The site on the damage-inducible protein DinB poses a mixed chemical problem. It presents phenylalanines that invite nonpolar cover, arginines that invite a countercharge, and a loop of glycines and alanines that offers little to hold except backbone. A binder has to accommodate them all on one surface. Every structure and effect described here is predicted, and none is measured.

The target sequence: MIDVAYPRLMARYNRWQNRSIYAAAGRLDDAGRRVHRGAFFGSIQATLCHILWADQTWMVRLADWPPPPARTIRDSVGMIEAWMDLAAARARFDDKLVGWADALEPADLEGTLTWFSGAAGRNMTKPRETILVHIFNHQTHHRGQVHAMLTAAGAMPDDTDIPFMPEE

The starting design, a 70-residue minibinder: QYPGSEDNPAWRRIAEFLDRLAELHDREVALAAAGDDPALLRAVEQEHEDVNAEYEELLRQNPDIAAELF

Predicted structure:
Amino acid sequence: MIDVAYPRLMARYNRWQNRSIYAAAGRLDDAGRRVHRGAFFGSIQATLCHILWADQTWMVRLADWPPPPARTIRDSVGMIEAWMDLAAARARFDDKLVGWADALEPADLEGTLTWFSGAAGRNMTKPRETILVHIFNHQTHHRGQVHAMLTAAGAMPDDTDIPFMPEE
Amino acid sequence: QYPGSEDNPAWRRIAEFLDRLAELHDREVALAAAGDDPALLRAVEQEHEDVNAEYEELLRQNPDIAAELF
């Protein structure tokens, strides 16, 4: 279904968007990032923390990367307390993911992945390609929630359309 | 005052099920790796299935929360 060009593009898009979102969130003070704004997990900080946790968890399953410090969805939102530590962890993860995606070979996209789904509470098996699409789709979904909260707070992120991604 | 808050009883109940299911899974992995008590492993697997069925019903009753978990 997909080839290695897809995760290479999407890892870079993801890094660009996270740099944009975190820069905008960084212009708020700590209270502004933590105030409940109606999102599923309430705040900008909680939502960003959950996104990073989910990404770390998927890379444990796909590539045996170090696990996040939180085990569950419930604990994900507070996994990293300090804003500056969260921002640094996000940047390191995104750089590592770009490198990982660049190293993928076509054979790495074949087959299935079996994992324990924290959301389903049971083992799941899906095509590996589906999981790669899901990781980036999940990030984009939740970044949309963060973008709306940031805009409402007067902190404007950069452009979002993939075709206009800056050259690195 | 948001769906994933600890002040939301529905979320709190769902999160408790997820914690329990993760615990049961971790026990299954440990028992399977040890390989020395197959009867206990089967009992834990059965409890996992029973708890998961209750959880799936709770999700069906709370589609707004379910939509955000998946």
């Amino acid at each position: 279904m997909i080839d290695v060009a897809y995760p290479r593009l999407m890892a870079r898009y993801n890094r660009w968007q996270n740099r944009s979102i975190y820069a905008a969130a960084g212009r708020l003070d700590d209270a502004g990032r933590r105030v409940h704004r109606g999102a599923f997990f309430g705040s900008i900080q909680a939502t960003l923390c959950h996104i990073l946790w989910a990404d770390q968890t998927w890379m444990v399953r796909l590539a045996d990367w170090p696990p996040p410090p939180a085990r569950t969805i419930r604990d994900s939102v507070g996994m990293i307390e300090a804003w500056m530590d969260l921002a640094a962890a996000r940047a390191r993860f995104d750089d590592k993911l770009v490198g990982w995606a660049d190293a993928l070979e076509p054979a790495d996209l074949e087959g299935t992945l079996t994992w324990f789904s924290g959301a389903a509470g049971r083992n799941m098996t899906k095509p590996r390609e589906t999981i790669l699409v899901h990781i980036f789709n999940h990030q984009t979904h939740h970044r949309g929630q963060v973008h709306a909260m940031l805009t409402a707070a007067g902190a404007m992120p950069d452009d979002t359309d993939i075709p206009f991604m800056p050259e690195e | 005052q948001y769906p994933g808050s600890e002040d939301n009883p529905a979320w709190r109940r769902i999160a408790e099920f997820l914690d329990r299911l993760a615990e049961l899974h971790d026990r299954e992995v440990a028992l399977a790796a040890a390989g020395d008590d197959p009867a206990l492993l089967r009992a834990v697997e059965q409890e996992h299935e029973d708890v998961n069925a209750e959880y799936e019903e709770l999700l069906r009753q709370n589609p707004d929360i379910a939509a955000e978990l998946f």

The binder has three helices. Its N-terminal loop and helix 3 meet around the target's F40, helix 1 faces the target's R71, R74 and F116, and helix 2 runs along the target's A119 to R122. Each mutant is compared with its parent, the best design up to that point.

## E68→Y

With E68→Y, the binder is predicted to bind DinB much as before. The helix 3 glutamate rests against the target's F40 and hydrogen-bonds to its Q145. Tyrosine keeps the F40 contact and gives up the hydrogen bond, reaching the target's F41 and H142 instead. The trade appears even, and E68 stays.

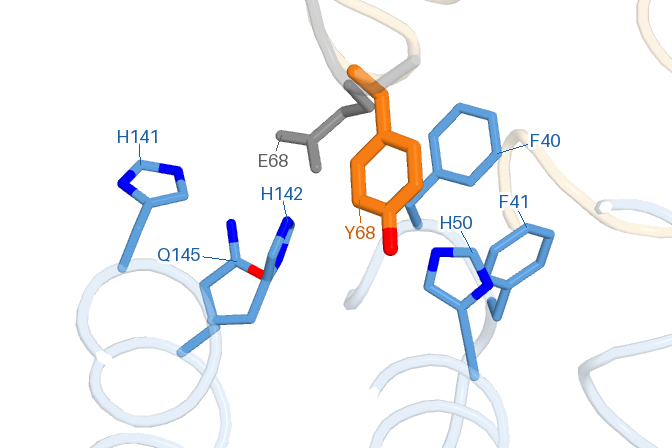
E68→Y, with the old side chain in gray, the new one in orange, and target residues including F40, F41, H142 and Q145 in blue. Dashes in these pictures mark polar contacts in a single prediction; a bond that most other predictions lack is treated as absent in the text.

## Y2→P

Versus the parent, Y2→P is computed to bind about equally well. In the N-terminal loop, tyrosine lies against the target's H36, F41 and G42, and proline loses F41. Elsewhere, the binder's W11 shifts from the target's R74 to I73, and the binder's E56 loses its salt bridge to the target's R122. The tyrosine ring seems dispensable, but the parent stands.

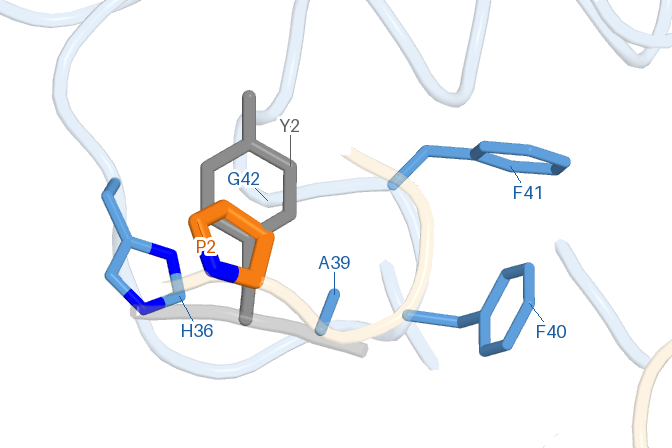
Y2→P beside the target's H36, F40, F41 and G42.

## A22→Q

Once A22→Q is introduced, the binder is expected to hold the target as before. This helix 1 alanine only grazes the target's R71 and F116. Glutamine is long enough to settle against F116, but that contact from a polar side chain apparently adds little, and the mutation is not kept.

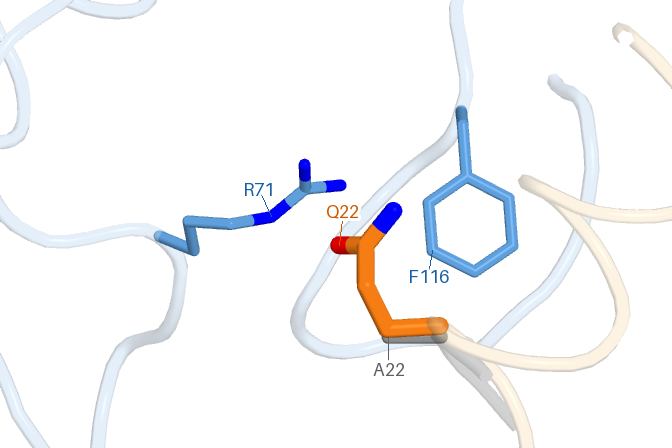
A22→Q with the target's R71 and F116.

## L21→F

L21→F probably makes no difference to modelled binding. Leucine and phenylalanine both reach from helix 1 to the target's G121, and in the mutant the binder's H48 also meets the target's F116. The larger ring finds no new partner of its own, which may be why nothing is gained. Leucine remains.

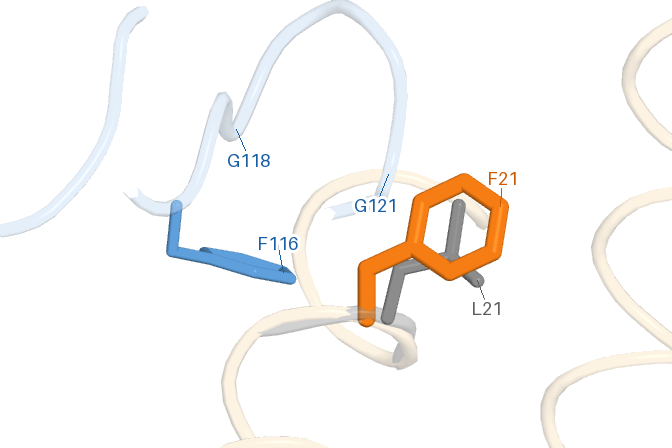
L21→F near the target's F116, G118 and G121.

## P3→V

If P3→V is made, predicted binding is likely to be comparable. Valine leans on the target's F40 from the N-terminal loop, as proline does. One compact nonpolar group seems to substitute for another, and the parent is unchanged.

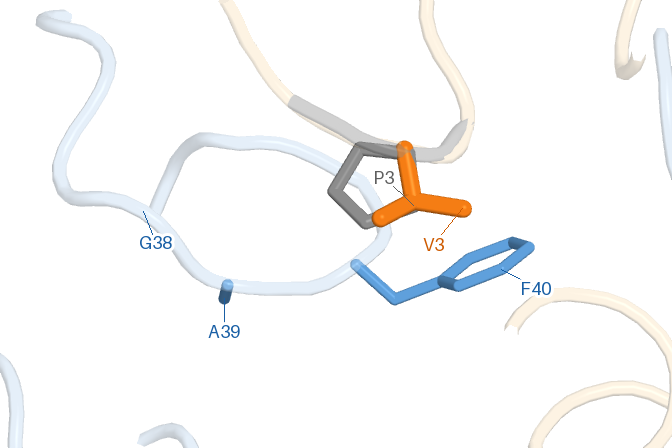
P3→V alongside the target's G38, A39 and F40.

## E68→D

The modelled grip of the E68→D mutant neither tightens nor loosens. The shorter acid still touches the target's F40, but its hydrogen bond moves from the target's Q145 to H141. The binder's Y2 also gains a hydrogen bond to the target's H36 and a contact with its G38. Neither polar partner at position 68 seems preferred, and glutamate is retained.

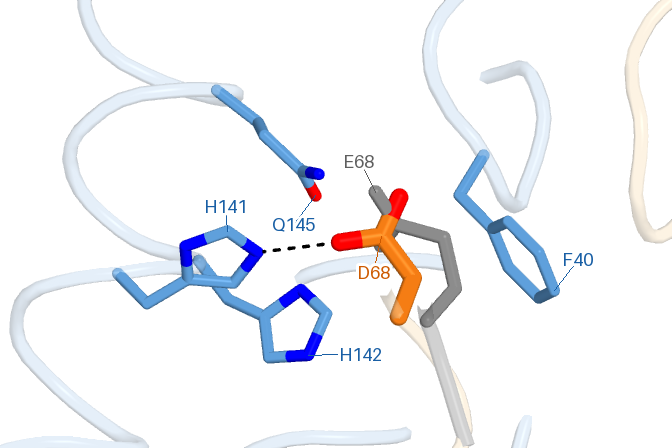
E68→D among the target's F40, H141, H142 and Q145.

## N52→E

With N52→E, the prediction is that the binder may well bind just as before. The helix 2 asparagine hydrogen-bonds to the target's backbone at A120 and G121. Glutamate leaves that backbone for a salt bridge with the target's R122, while the binder's E56 loses its own bridge to that arginine. The charge pair is in effect relocated, and the mutation is set aside.

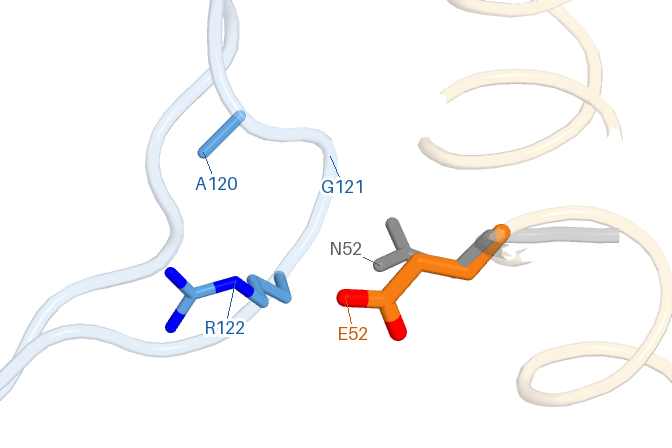
N52→E with the target's A120, G121 and R122.

## H48→Y

Versus the parent, H48→Y is predicted to bind far worse. The helix 2 histidine hydrogen-bonds to the backbone of the target's G121. Tyrosine keeps that bond, adds another to the target's R122 backbone, and lies against its F116 and G121.

The neighbours, however, give ground: the binder's L21 leaves G121, its N52 loses the bond to the target's A120, and its W11 moves from the target's R74 to I73. The bulkier ring may unseat the binder from the loop, although the contacts alone do not explain so large a drop. H48 stays.

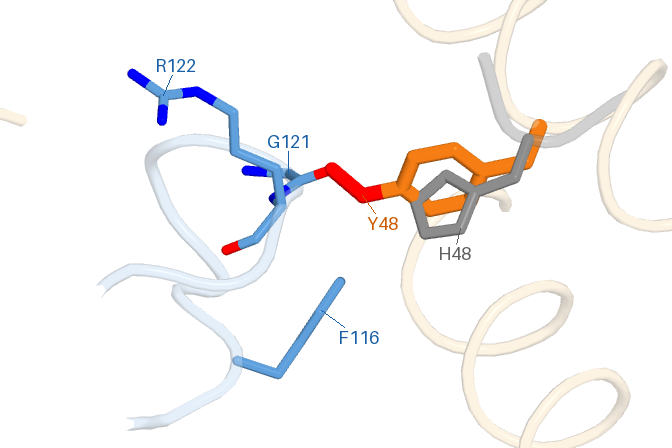
H48→Y beside the target's F116, G121 and R122.

## E6→H

Once E6→H is in place, computed binding remains about the same. The loop glutamate forms a salt bridge with the target's R74, whereas histidine finds no lasting partner. Among other shifts, the binder's Y55 stops pressing against the target's A119. The binder's D19 still pairs with R74, which may make E6 redundant. The parent carries on.

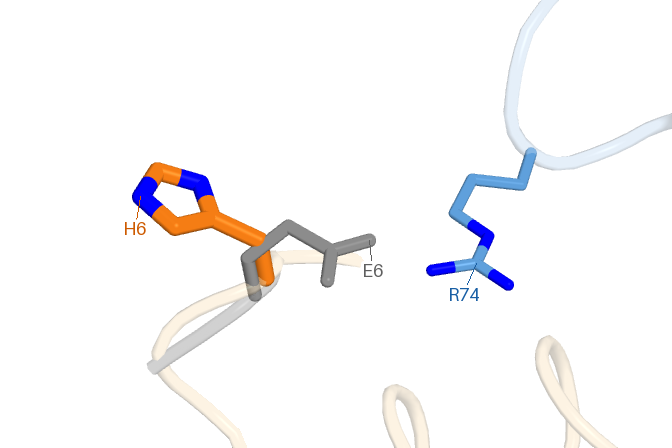
E6→H and the target's R74.

## P3→A

P3→A probably leaves predicted binding where it is. Even alanine maintains the contact with the target's F40. Taken with the valine mutant, this suggests that a small nonpolar group is enough here and that proline's rigidity is not essential. With no gain, P3 is retained.

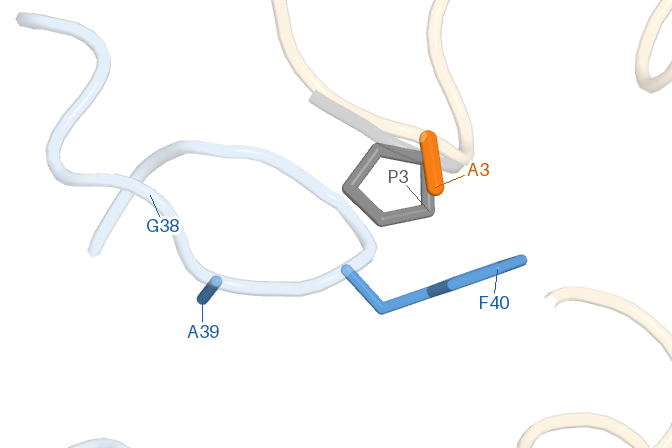
P3→A next to the target's G38, A39 and F40.

## A22→M

If A22→M is made, binding is expected to be better. Where alanine hardly reaches the target's R71 and F116, methionine lies against both and against its T72 as well. The binder's W11 also picks up the target's I73.

A flexible, nonpolar side chain is well suited to filling the space between an aromatic ring and the aliphatic stem of an arginine. Glutamine here engages only F116 and brings no benefit, so the gain plausibly comes from spanning that space with hydrophobic surface. This mutant becomes the parent.

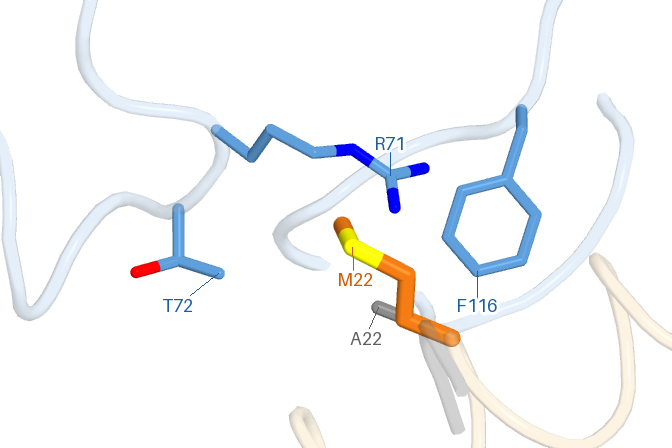
A22→M with the target's R71, T72 and F116.

## E68→Y alongside M22

On the new parent, the predicted grip neither tightens nor loosens with E68→Y. Tyrosine again trades the hydrogen bond to the target's Q145 for broader contact, now with its F40, F41, H50 and H142. The binder's W11 gains F41, and its E56 loses the bridge to the target's R122. Covering more of this patch again seems to buy nothing, so E68 stays.

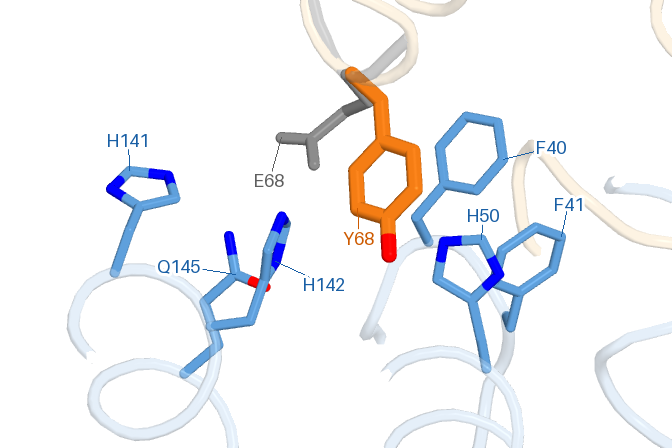
E68→Y among the target's F40, F41, H50, H142 and Q145.

## E16→Y

With E16→Y, the binder may well bind less avidly, by the prediction. Glutamate and tyrosine alike only brush the target's R74 from helix 1. The binder's L18 gains contact with the target's A119 while its W11 loses the target's I73, which offers no clear explanation. Removing a negative charge near an arginine could cost some longer-range attraction. The mutation is dropped.

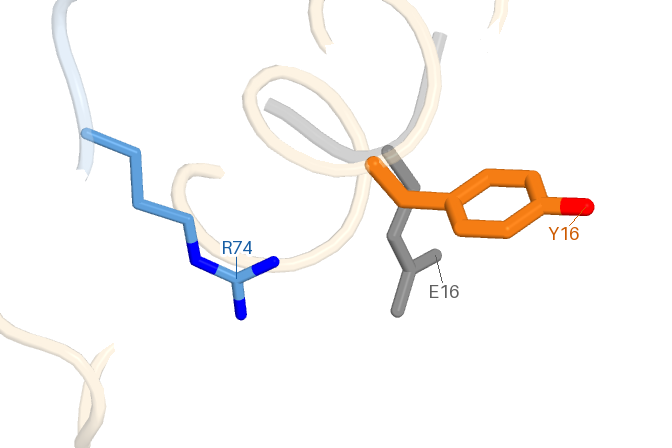
E16→Y near the target's R74.

## L18→Q

Versus the parent, L18→Q is computed to bind better. This helix 1 leucine, which meets the target's A119 in the starting design, sits against its G118 in the current parent. Glutamine does the same, so the contacts do not account for the gain. An amide may simply suit the exposed polar backbone of this loop better than a hydrocarbon does. The mutation is carried forward with M22 as the new parent.

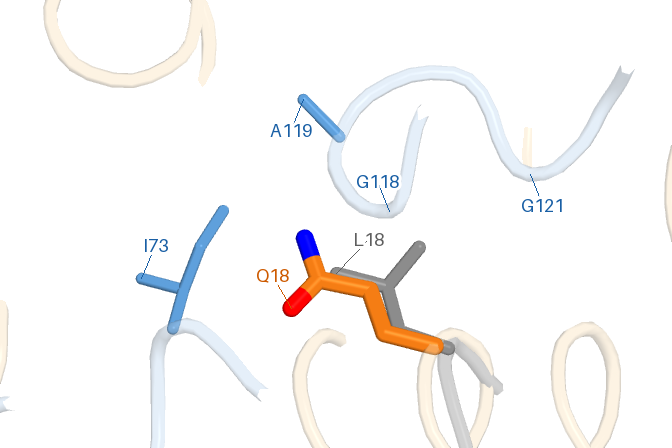
L18→Q with the target's I73, G118, A119 and G121.

## Y55→R

Once Y55→R is introduced, the binder is predicted to hold the target far more loosely. The helix 2 tyrosine covers the target's A119 and A120 and hydrogen-bonds to the A119 backbone. Arginine preserves the bond but not the cover.

Although the binder's H48 and N52 gain some contact, its L21 leaves the target's G121, N52 loses its hydrogen bond there, and E56 parts from the target's R122. The bond to A119 therefore looks insufficient without a flat ring over the alanines. Y55 is retained.

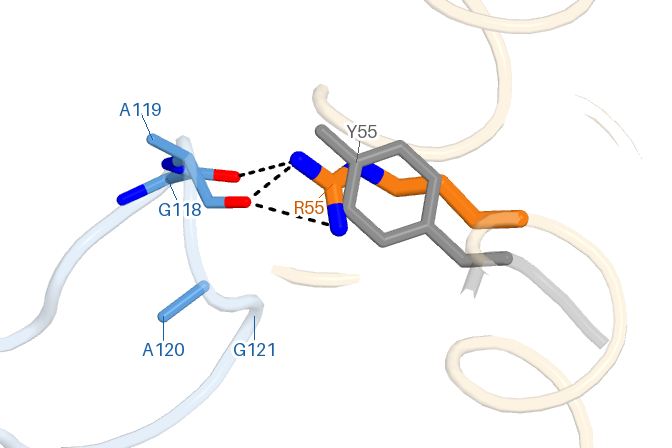
Y55→R beside the target's G118, A119, A120 and G121.

## N52→H

N52→H probably has no real effect on computed binding. Histidine keeps asparagine's hydrogen bond to the target's A120 backbone, loses the one to G121, and rests against the target's G121 and R122. The binder's E56 again loses its salt bridge. As with glutamate, new contacts may offset the lost ones, and the parent stands.

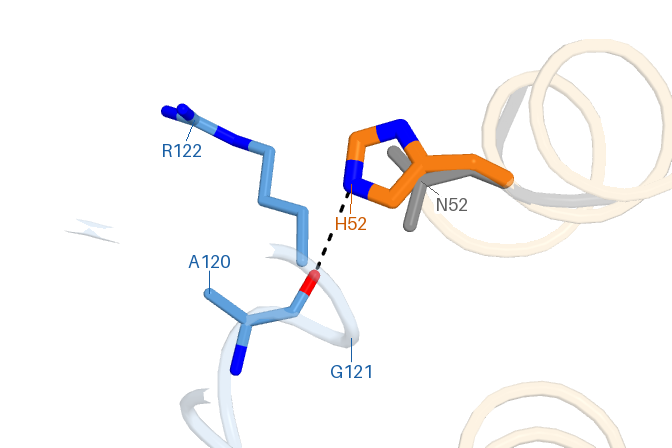
N52→H alongside the target's A120, G121 and R122.

## Y55→V

If Y55→V is made, binding is expected to be far poorer. Valine has no stable contact with the target, giving up both the hydrogen bond and the cover over its A119 and A120. The binder's M22 also loses the target's T72, and its N52 loses the bond to A120.

New interactions, including binder Q18 with the target's A119 backbone and binder E16 with its R74, do not compensate. Being nonpolar seems insufficient here without tyrosine's reach, and the mutation is discarded.

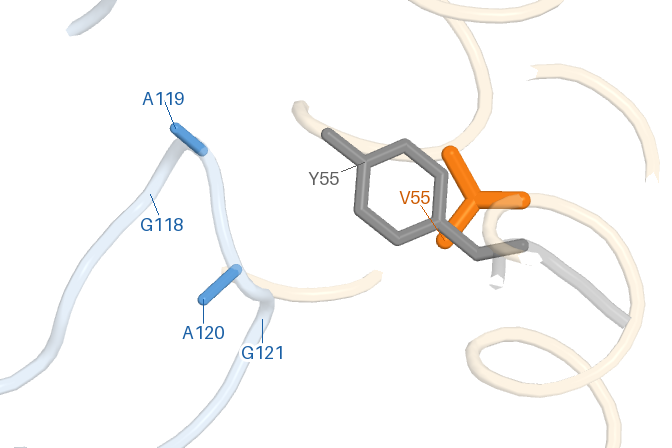
Y55→V with the target's G118, A119, A120 and G121.

## What the target asks of a binder

The best design carries A22→M and L18→Q. It is predicted to bind far better than the starting design, with a confidently modelled interface.

Its sequence: QYPGSEDNPAWRRIAEFQDRLMELHDREVALAAAGDDPALLRAVEQEHEDVNAEYEELLRQNPDIAAELF

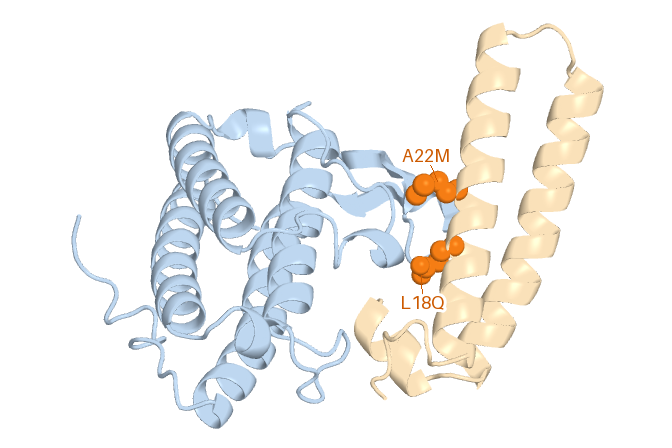
The final complex, with the target in pale blue, the binder in pale orange, and the side chains from L18→Q and A22→M as orange spheres.

The predictions favor a close fit to the target's stretch from F116 to R122. On the binder, that means tyrosine at 55, supplying both a ring and a backbone hydrogen bond, histidine at 48 in preference to the larger tyrosine, and polar glutamine over leucine at 18. At 22 they favor a long, flexible, nonpolar side chain that spans the target's R71, T72 and F116.

Around this core, the binder's D19 and D26 pair with the target's R74 and R71, while its G4 backbone and W11 engage the target's F40, though none of these binder positions is tested by mutation. Binder positions 2, 3, 6, 21, 52 and 68 tolerate the substitutions tried, without predicted benefit.

The changes to avoid, by these predictions, are replacing the ring at 55 with a short or charged side chain, enlarging 48 to tyrosine, and exchanging the acid at 16 for tyrosine. Extra contacts alone are a poor guide: the predictions favor filling open space while leaving the fit to the target's glycine and alanine loop intact.